# Building a helical binder against a mixed greasy and charged patch on Decapping nuclease

The target is Decapping nuclease from *Caenorhabditis*; the sequence here may be only one domain of it. The binder is a 78-residue minibinder.

Target sequence: MTKAPIDFEEEWSKISNGTLEIKWFYFPTTQSLKVDIDKIQEVKIQSQARSYAKNWGSGDFTTWWACDMKRNFRSHPERFYNVKVDIGETFKKGFTVHELDTFLVALRRWLKIQNIVFE

Starting binder sequence: SKERKKKIKKQIFETKIKFSLKLIYLKVEHATMIEELKKKGASEKELKDDKKKYKSQVDEAKEKEKEMLKKLKEKLKQ

Predicted complex (target, then binder):
Amino acid sequence: MTKAPIDFEEEWSKISNGTLEIKWFYFPTTQSLKVDIDKIQEVKIQSQARSYAKNWGSGDFTTWWACDMKRNFRSHPERFYNVKVDIGETFKKGFTVHELDTFLVALRRWLKIQNIVFE
Amino acid sequence: SKERKKKIKKQIFETKIKFSLKLIYLKVEHATMIEELKKKGASEKELKDDKKKYKSQVDEAKEKEKEMLKKLKEKLKQ
Repeated sequence: MTKAPIDFEEEWSKISNGTLEIKWFYFPTTQSLKVDIDKIQEVKIQSQARSYAKNWGSGDFTTWWACDMKRNFRSHPERFYNVKVDIGETFKKGFTVHELDTFLVALRRWLKIQNIVFE
Repeated sequence: SKERKKKIKKQIFETKIKFSLKLIYLKVEHATMIEELKKKGASEKELKDDKKKYKSQVDEAKEKEKEMLKKLKEKLKQ
């Protein structure tokens, strides 16, 4: 049994074999959401230092946020990022990223669209 | 004056975030370009030229941030 190489992994996400796994996604089970990177239409990125996002779920019915209970309470929020991916579904899929540069390099290897929006 | 200082402090905060994201953008573009150049069998000179371009872009962004923050900090003292 062989495993695909891992391009990126941290607490809240994993990229491997063209798949973005968003950890801690489903309420209340905490099951991961697996996203085919080929279906991503847009990626939006915002510093946690200047953004608010729900710790888990949706507050504005536009984005479902994977669980991160520290998202709005970090002592160094400028070191963390809120990332949203749009795969053409009703809800955008939101999650925390810490090592943003490494995450984006890994994502760019599979991403067919070029627009990554920094807000 | 209290409201003015609050607005300036917010502008300083926003400026720092803006440039931190710009630097990440530049780093990702550079890393992506180096991967593409290596796949194409680019020469060491081509790789070095791209690294020099990246360093120049980073230096320019840092200098621009320094200038903007200096102006805002001067306004905060008035």

The chemical problem is that this site is not one kind of surface. Tyr81 and Phe118, on target strands, offer aromatic surface. A neighboring target helix presents Leu100, Leu104 and Val105 alongside acidic Asp101 and basic Arg108 and Arg109. Arg50, in a loop, adds another positive charge. A binder has to cover the greasy parts while giving the charged ones suitable partners.

The starting design does this with its first helix. Its Leu21, Ile24 and Val28 supply greasy contacts, while Glu14, Lys27, Glu29 and Glu35 form salt bridges. All structures and outcomes below are a model's predictions, and no experiment has tested them.

Each variant is compared with the baseline, meaning the best design so far.

## Glu29→Trp

Glu29 sits on the binder's first helix and forms a salt bridge with the target's Arg108. This change swaps a compact acid for a large, neutral aromatic.

From what the model says, Glu29→Trp likely diminishes binding by a wide margin, so the baseline keeps Glu29. The model finds no dependable placement for the variant, so Trp29 has no contacts worth reading. A likely reason is that Trp cannot replace the negative charge facing Arg108.

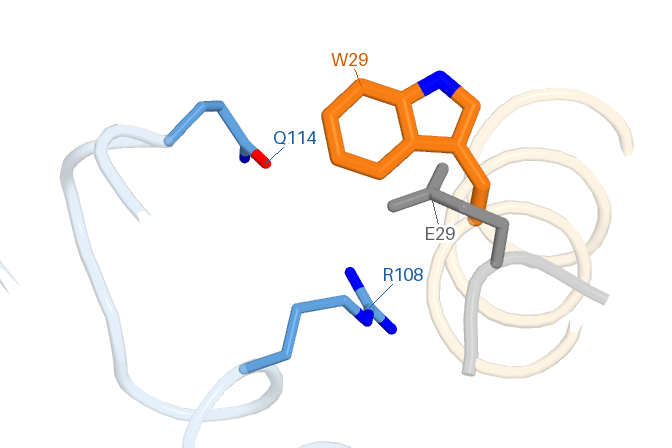
Close-up of Glu29→Trp with the target's Arg108 and Gln114; the old side chain is gray, the new one orange and the target's residues blue. In every panel, a dashed line is a polar contact in that particular model; the description keeps to bonds found in a majority of the models.

## Val28→His

Val28 lies against the target's Asp101, Leu104 and Val105. His is larger and more polar.

Curator note — with Val28→His in place, the binder plausibly binds the target much worse, and Val28 stays. The predicted complex is too uncertain to assign contacts to His28. The loss fits a polar ring being a poor substitute for a small greasy side chain beside Leu104 and Val105.

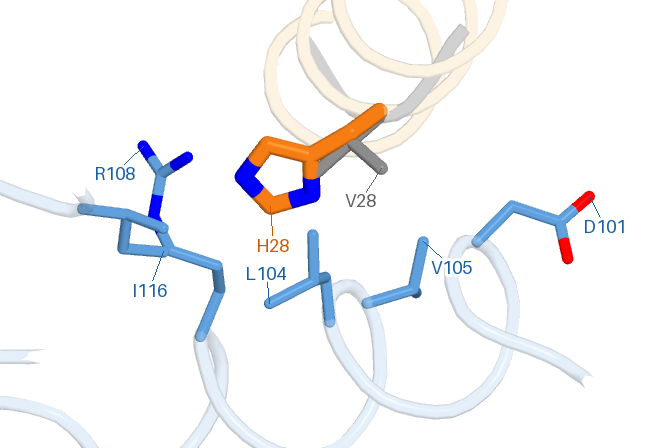
Close-up of Val28→His, laid onto the earlier design's pose, with the target's Asp101, Leu104, Val105, Arg108 and Ile116.

## Leu21→Gln

Leu21 rests on two target aromatics, Tyr81 and Phe118. Gln is of similar length but ends in a polar amide.

In the model's hands, variant Leu21→Gln behaves as a badly compromised binder, and the baseline is unchanged. No trustworthy arrangement emerges around Gln21. Probably the amide is a weak match for the aromatic surface that Leu21 covers.

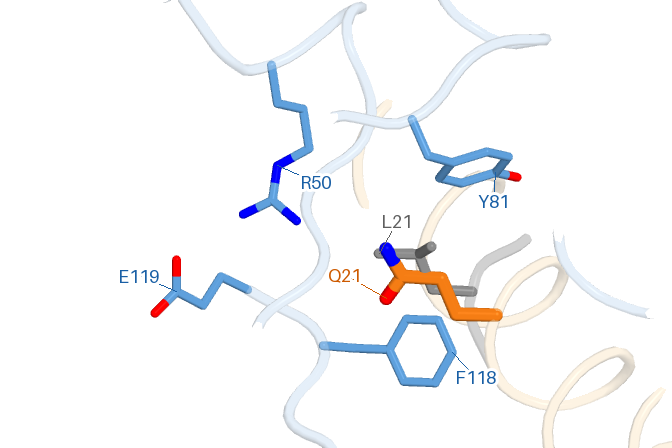
Close-up of Leu21→Gln with the target's Arg50, Tyr81, Phe118 and Glu119.

## Ile17→Ser

Ile17 packs against the target's Arg50, one of the loop residues at the edge of the site. Ser is much smaller and carries a hydroxyl.

Ile17→Ser in the binder: likely a far poorer binder than the baseline, which therefore keeps Ile17. The model does not settle on a pose, so there are no new contacts to interpret. Ser offers far less greasy surface than Ile, which may be what is missed here.

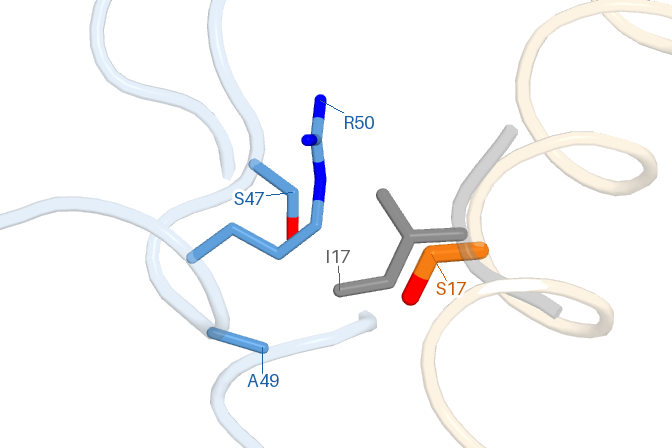
Close-up of Ile17→Ser with the target's Ser47, Ala49 and Arg50.

## Lys27→Leu

Lys27 both packs on the target's Asp101 and forms a salt bridge with it. Leu can offer bulk but no charge.

From what the model says, Lys27→Leu likely diminishes binding severely, and the change is dropped. Leu27 has no reliably predicted position. The simplest inference is that Asp101 needs a positive partner, which Leu cannot be.

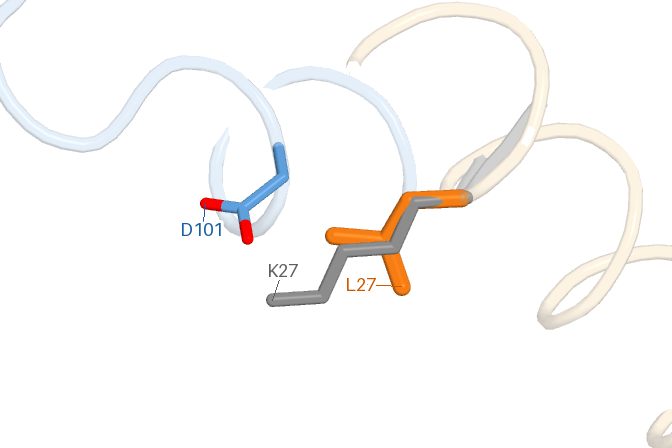
Close-up of Lys27→Leu, laid onto the earlier design's pose, with the target's Asp101.

## Leu21→Phe

This returns to position 21, where Leu touches the target's Tyr81 and Phe118. Phe keeps the greasy character and adds an aromatic ring.

Curator note — with Leu21→Phe in place, the binder plausibly binds the target better, and Phe21 joins the baseline. Phe21 keeps both aromatic contacts and adds the target's Ile45 and Gln46. Glu14 on the binder now also packs on Arg50. The larger ring likely helps by covering more of this surface.

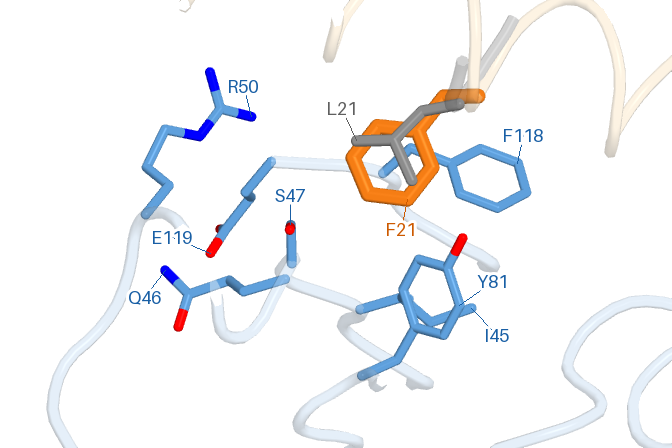
Close-up of Leu21→Phe with the target's Ile45, Gln46, Ser47, Arg50, Tyr81, Phe118 and Glu119.

## Glu29→Asp

Glu29 still holds its salt bridge to the target's Arg108. Asp keeps the negative charge on a side chain one carbon shorter.

Variant Glu29→Asp behaves, as modelled, as a compromised binder, so Glu29 remains. The salt bridge is gone, and Asp29 has only marginal contact with Arg108. The charge is right, but the shorter side chain probably lacks the reach.

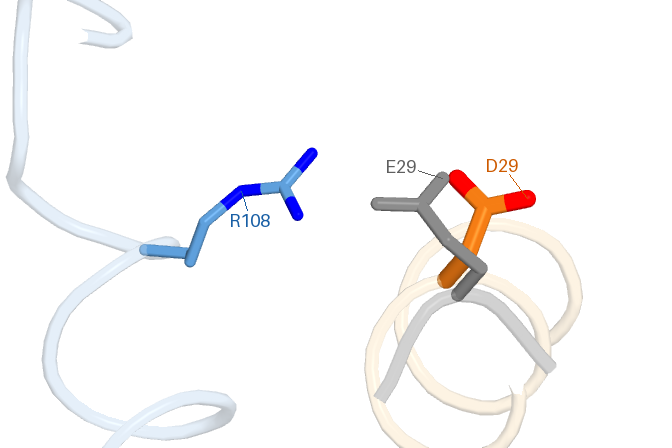
Close-up of Glu29→Asp with the target's Arg108.

## Phe21→Ile with Lys27→Tyr

Two changes arrive together. Phe21 covers the target's Ile45, Gln46, Tyr81 and Phe118, while Lys27 packs on and pairs with Asp101. The pair trades an aromatic for a branched aliphatic, and a positive charge for a neutral ring.

Phe21→Ile and Lys27→Tyr in the binder: likely a far poorer binder than the baseline, and neither is kept. The model offers no firm pose for either new residue. Losing the positive charge opposite Asp101 may contribute, but the two effects cannot be separated here.

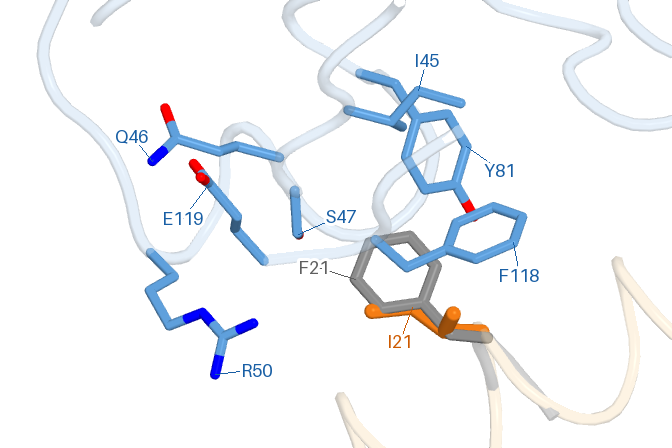
Close-up of Phe21→Ile, laid onto the earlier design's pose, with the target's Ile45, Gln46, Ser47, Arg50, Tyr81, Phe118 and Glu119.

## Tyr25→Asn

Tyr25 touches the target's Phe118 in the starting design, but that contact is not consistently present in the current baseline. Asn is smaller, polar and not aromatic.

From what the model says, Tyr25→Asn likely diminishes binding, and Tyr25 stays. Yet Asn25 does pack on Phe118, so the listed contacts do not explain the loss.

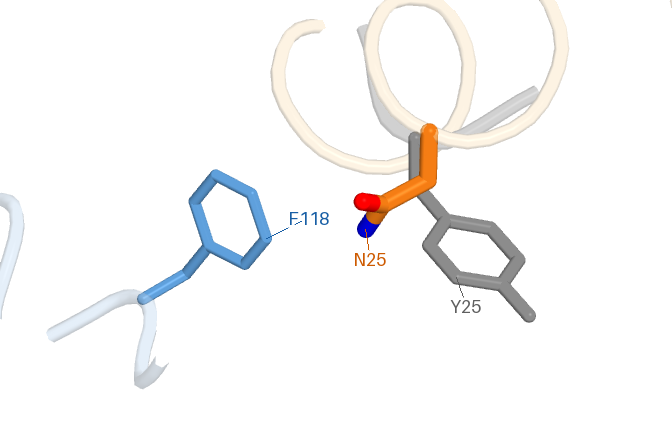
Close-up of Tyr25→Asn with the target's Phe118.

## Glu29→Tyr

Glu29 again supplies the salt bridge to the target's Arg108. Tyr replaces its charge with an aromatic ring and a hydroxyl.

Curator note — with Glu29→Tyr in place, the binder plausibly binds the target much worse; the baseline stands. Tyr29 makes no lasting contact with the target, and Glu14 loses its packing on Arg50. As with Trp, the missing negative charge is the likeliest cause.

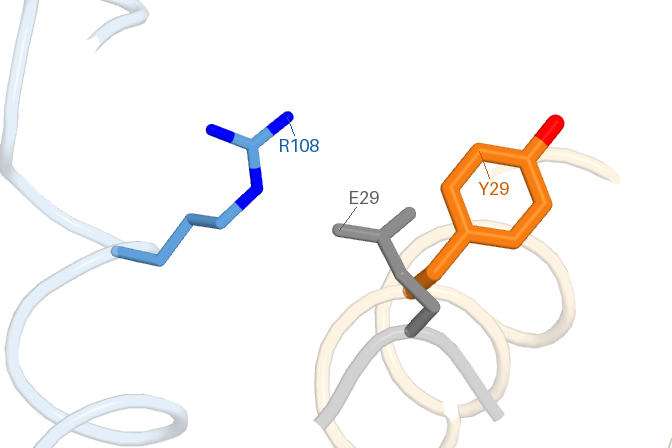
Close-up of Glu29→Tyr with the target's Arg108.

## Ile17→Leu

In the current baseline, Ile17 packs on the target's Ser47 and Arg50. Leu has the same atoms, branched at a different point.

Variant Ile17→Leu behaves, by prediction, as a severely compromised binder, and Ile17 is retained. Leu17 still touches both Ser47 and Arg50. The losses are elsewhere: Glu14 from Arg50, Phe21 from Gln46 and Ile24 from Tyr81. This suggests that side-chain shape matters at 17, not greasiness alone.

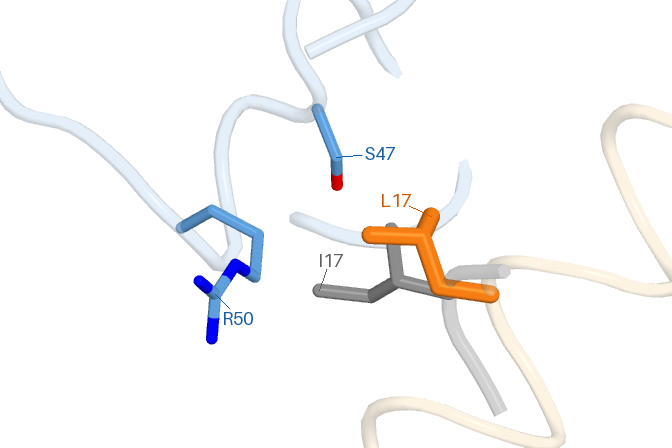
Close-up of Ile17→Leu with the target's Ser47 and Arg50.

## Phe13→Leu with Ser20→Gln

Phe13 packs on the target's Ala49 and Arg50; Ser20 has no stable target contact. Here Phe13 becomes a smaller aliphatic residue, and Ser20 a longer polar one.

Phe13→Leu and Ser20→Gln in the binder: likely a better binder than the baseline, so both are carried forward. Leu13 retains only a faint contact with Ala49. Gln20 hydrogen-bonds to the backbone of the target's Glu78 and to Tyr81, and packs on Tyr81. The new contacts belong to Gln20, which makes it the likelier source of the gain, but the changes were never modelled apart.

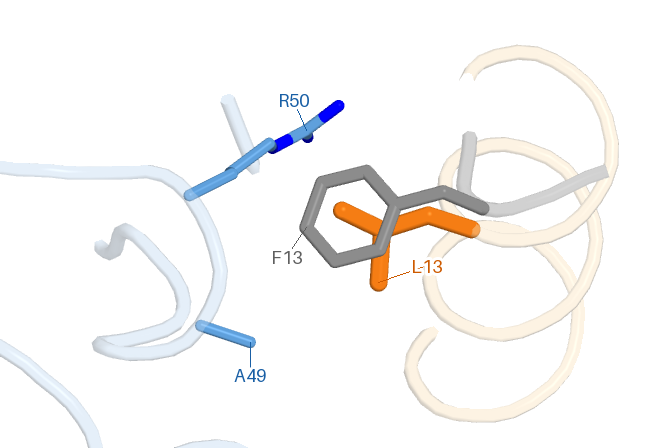
Close-up of Phe13→Leu with the target's Ala49 and Arg50.

## Ile17→His

Ile17 continues to pack on the target's Ser47 and Arg50. His brings a polar ring that can carry positive charge.

From what the model says, Ile17→His likely diminishes binding drastically, and the baseline keeps Ile17. His17 cannot be placed with any assurance. A polar ring probably makes a poor replacement for Ile's greasy surface.

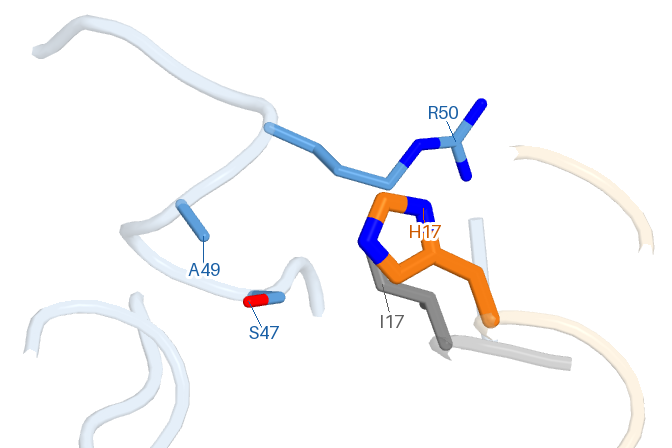
Close-up of Ile17→His with the target's Ser47, Ala49 and Arg50.

## Asp59→Asn

Asp59 is on the binder's second helix and has no steady contact with the target. Asn is nearly the same size but neutral.

Curator note — with Asp59→Asn in place, the binder plausibly binds the target about the same, and the baseline keeps Asp59. Asn59 makes no steady target contact either, which fits a position outside the interface.

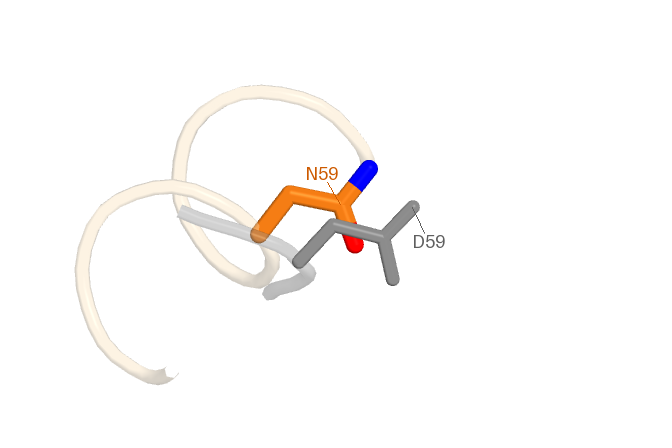
Close-up of Asp59→Asn, with no target residue close enough to be drawn.

## Glu35→Leu

Glu35, farther along the first helix, forms a salt bridge with the target's Arg109. Leu removes the charge and leaves a greasy side chain.

Variant Glu35→Leu behaves, in the model, as a compromised binder, and Glu35 stays. Leu35 finds no stable target contact. Losing the opposite charge to Arg109 is the probable reason.

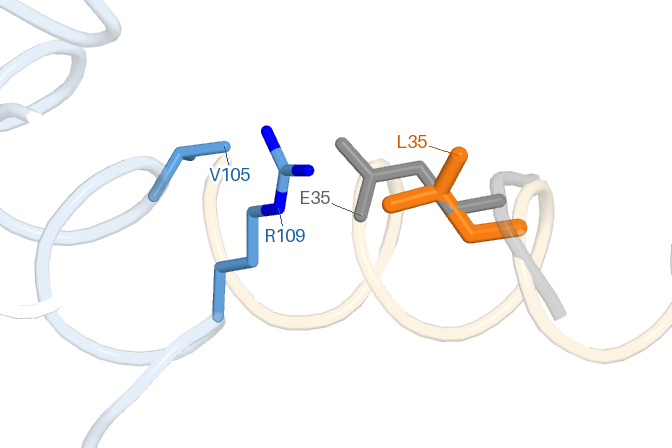
Close-up of Glu35→Leu with the target's Val105 and Arg109.

## Ile17→Asp

Ile17 and its contacts with the target's Ser47 and Arg50 are tested once more. Asp is short and negatively charged, so it might seem suited to Arg50.

Ile17→Asp in the binder: likely a far poorer binder than the baseline, which is unchanged. The model gives no secure pose for Asp17. Having a charge opposite to Arg50's evidently does not make up for losing Ile here.

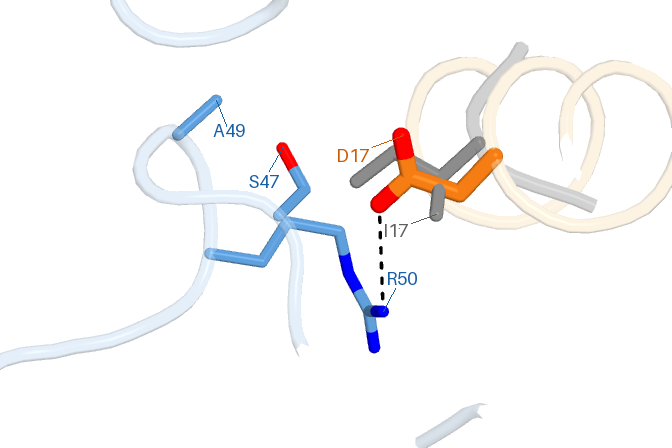
Close-up of Ile17→Asp with the target's Ser47, Ala49 and Arg50.

## Thr32→Leu

Thr32 only grazes the target's Arg108. Leu is larger and fully greasy.

From what the model says, Thr32→Leu likely enhances binding, and Leu32 enters the baseline. Leu32 packs on Arg108, although Val28 gives up its own contact with Arg108 and Ala31 its contact with Val105. Leu probably helps by covering the carbon-rich part of the Arg side chain.

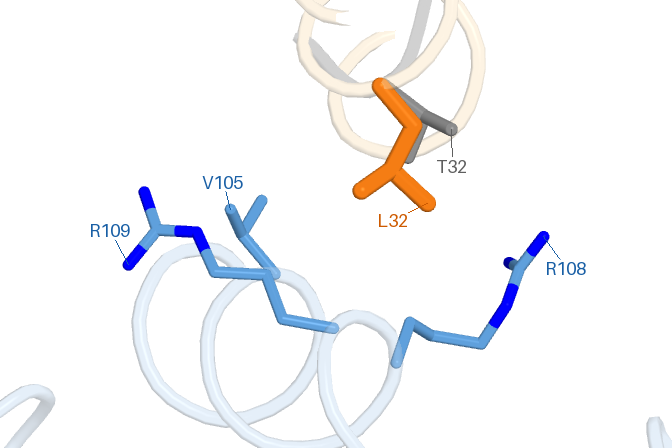
Close-up of Thr32→Leu with the target's Val105, Arg108 and Arg109.

## Lys73→Tyr

Lys73 is on the second helix and has no steady target contact. Tyr exchanges its charge for an aromatic ring.

Curator note — with Lys73→Tyr in place, the binder plausibly binds the target about the same, so Lys73 stays. Tyr73 gains no steady contact, consistent with a site away from the interface.

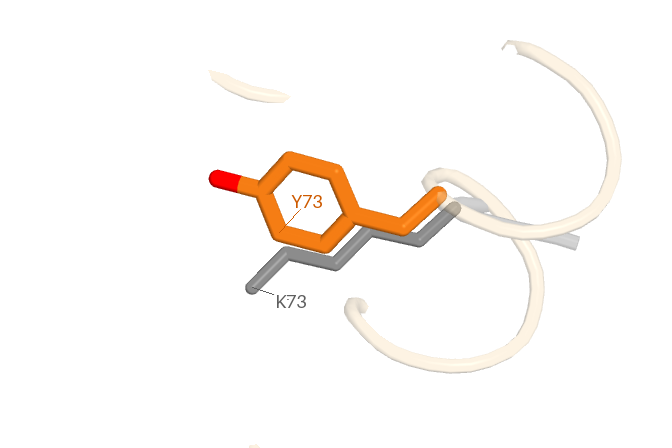
Close-up of Lys73→Tyr, with no target residue close enough to be drawn.

## The design that comes out ahead

The best design carries Phe13→Leu, Ser20→Gln, Leu21→Phe and Thr32→Leu. It is predicted to bind far better than the starting design, with a confidently modelled interface.

Final binder sequence: SKERKKKIKKQILETKIKFQFKLIYLKVEHALMIEELKKKGASEKELKDDKKKYKSQVDEAKEKEKEMLKKLKEKLKQ

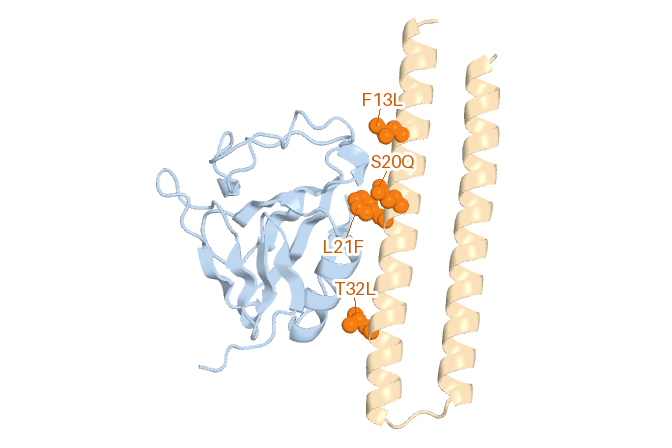
The whole final complex, with the target pale blue, the binder pale orange and the side chains that differ from the start shown as orange spheres.

## What this target wants from a binder

The predictions favor a first helix that alternates greasy and charged contacts. At 21, they favor a large aromatic over Leu to cover the target's Tyr81 and Phe118; Gln fares badly, and Ile fails only in company with Lys27→Tyr. At 17, they favor Ile specifically: Ser, His, Asp and even Leu all look much worse. Val28 suits the patch around Leu104 and Val105 better than His does.

The charged positions need matching partners. Lys27 answers Asp101, and Leu is a poor replacement. Glu29 answers Arg108 and needs both its charge and its length, since Asp falls short and Trp and Tyr do worse still. Glu35 does the same job for Arg109. Leu32 adds greasy cover on Arg108 alongside the Glu29 salt bridge.

Gln at 20 looks useful for its hydrogen bonds to Glu78 and Tyr81, though its benefit is not separated from that of Leu13. Tyr25 is favored over Asn for reasons the contacts do not reveal. The changes tried at 59 and 73, away from the interface, make little predicted difference.

What to avoid, then, is neutralizing the salt-bridging residues, placing polar groups where Ile17, Phe21 or Val28 sit, and assuming that one greasy residue can stand in for another.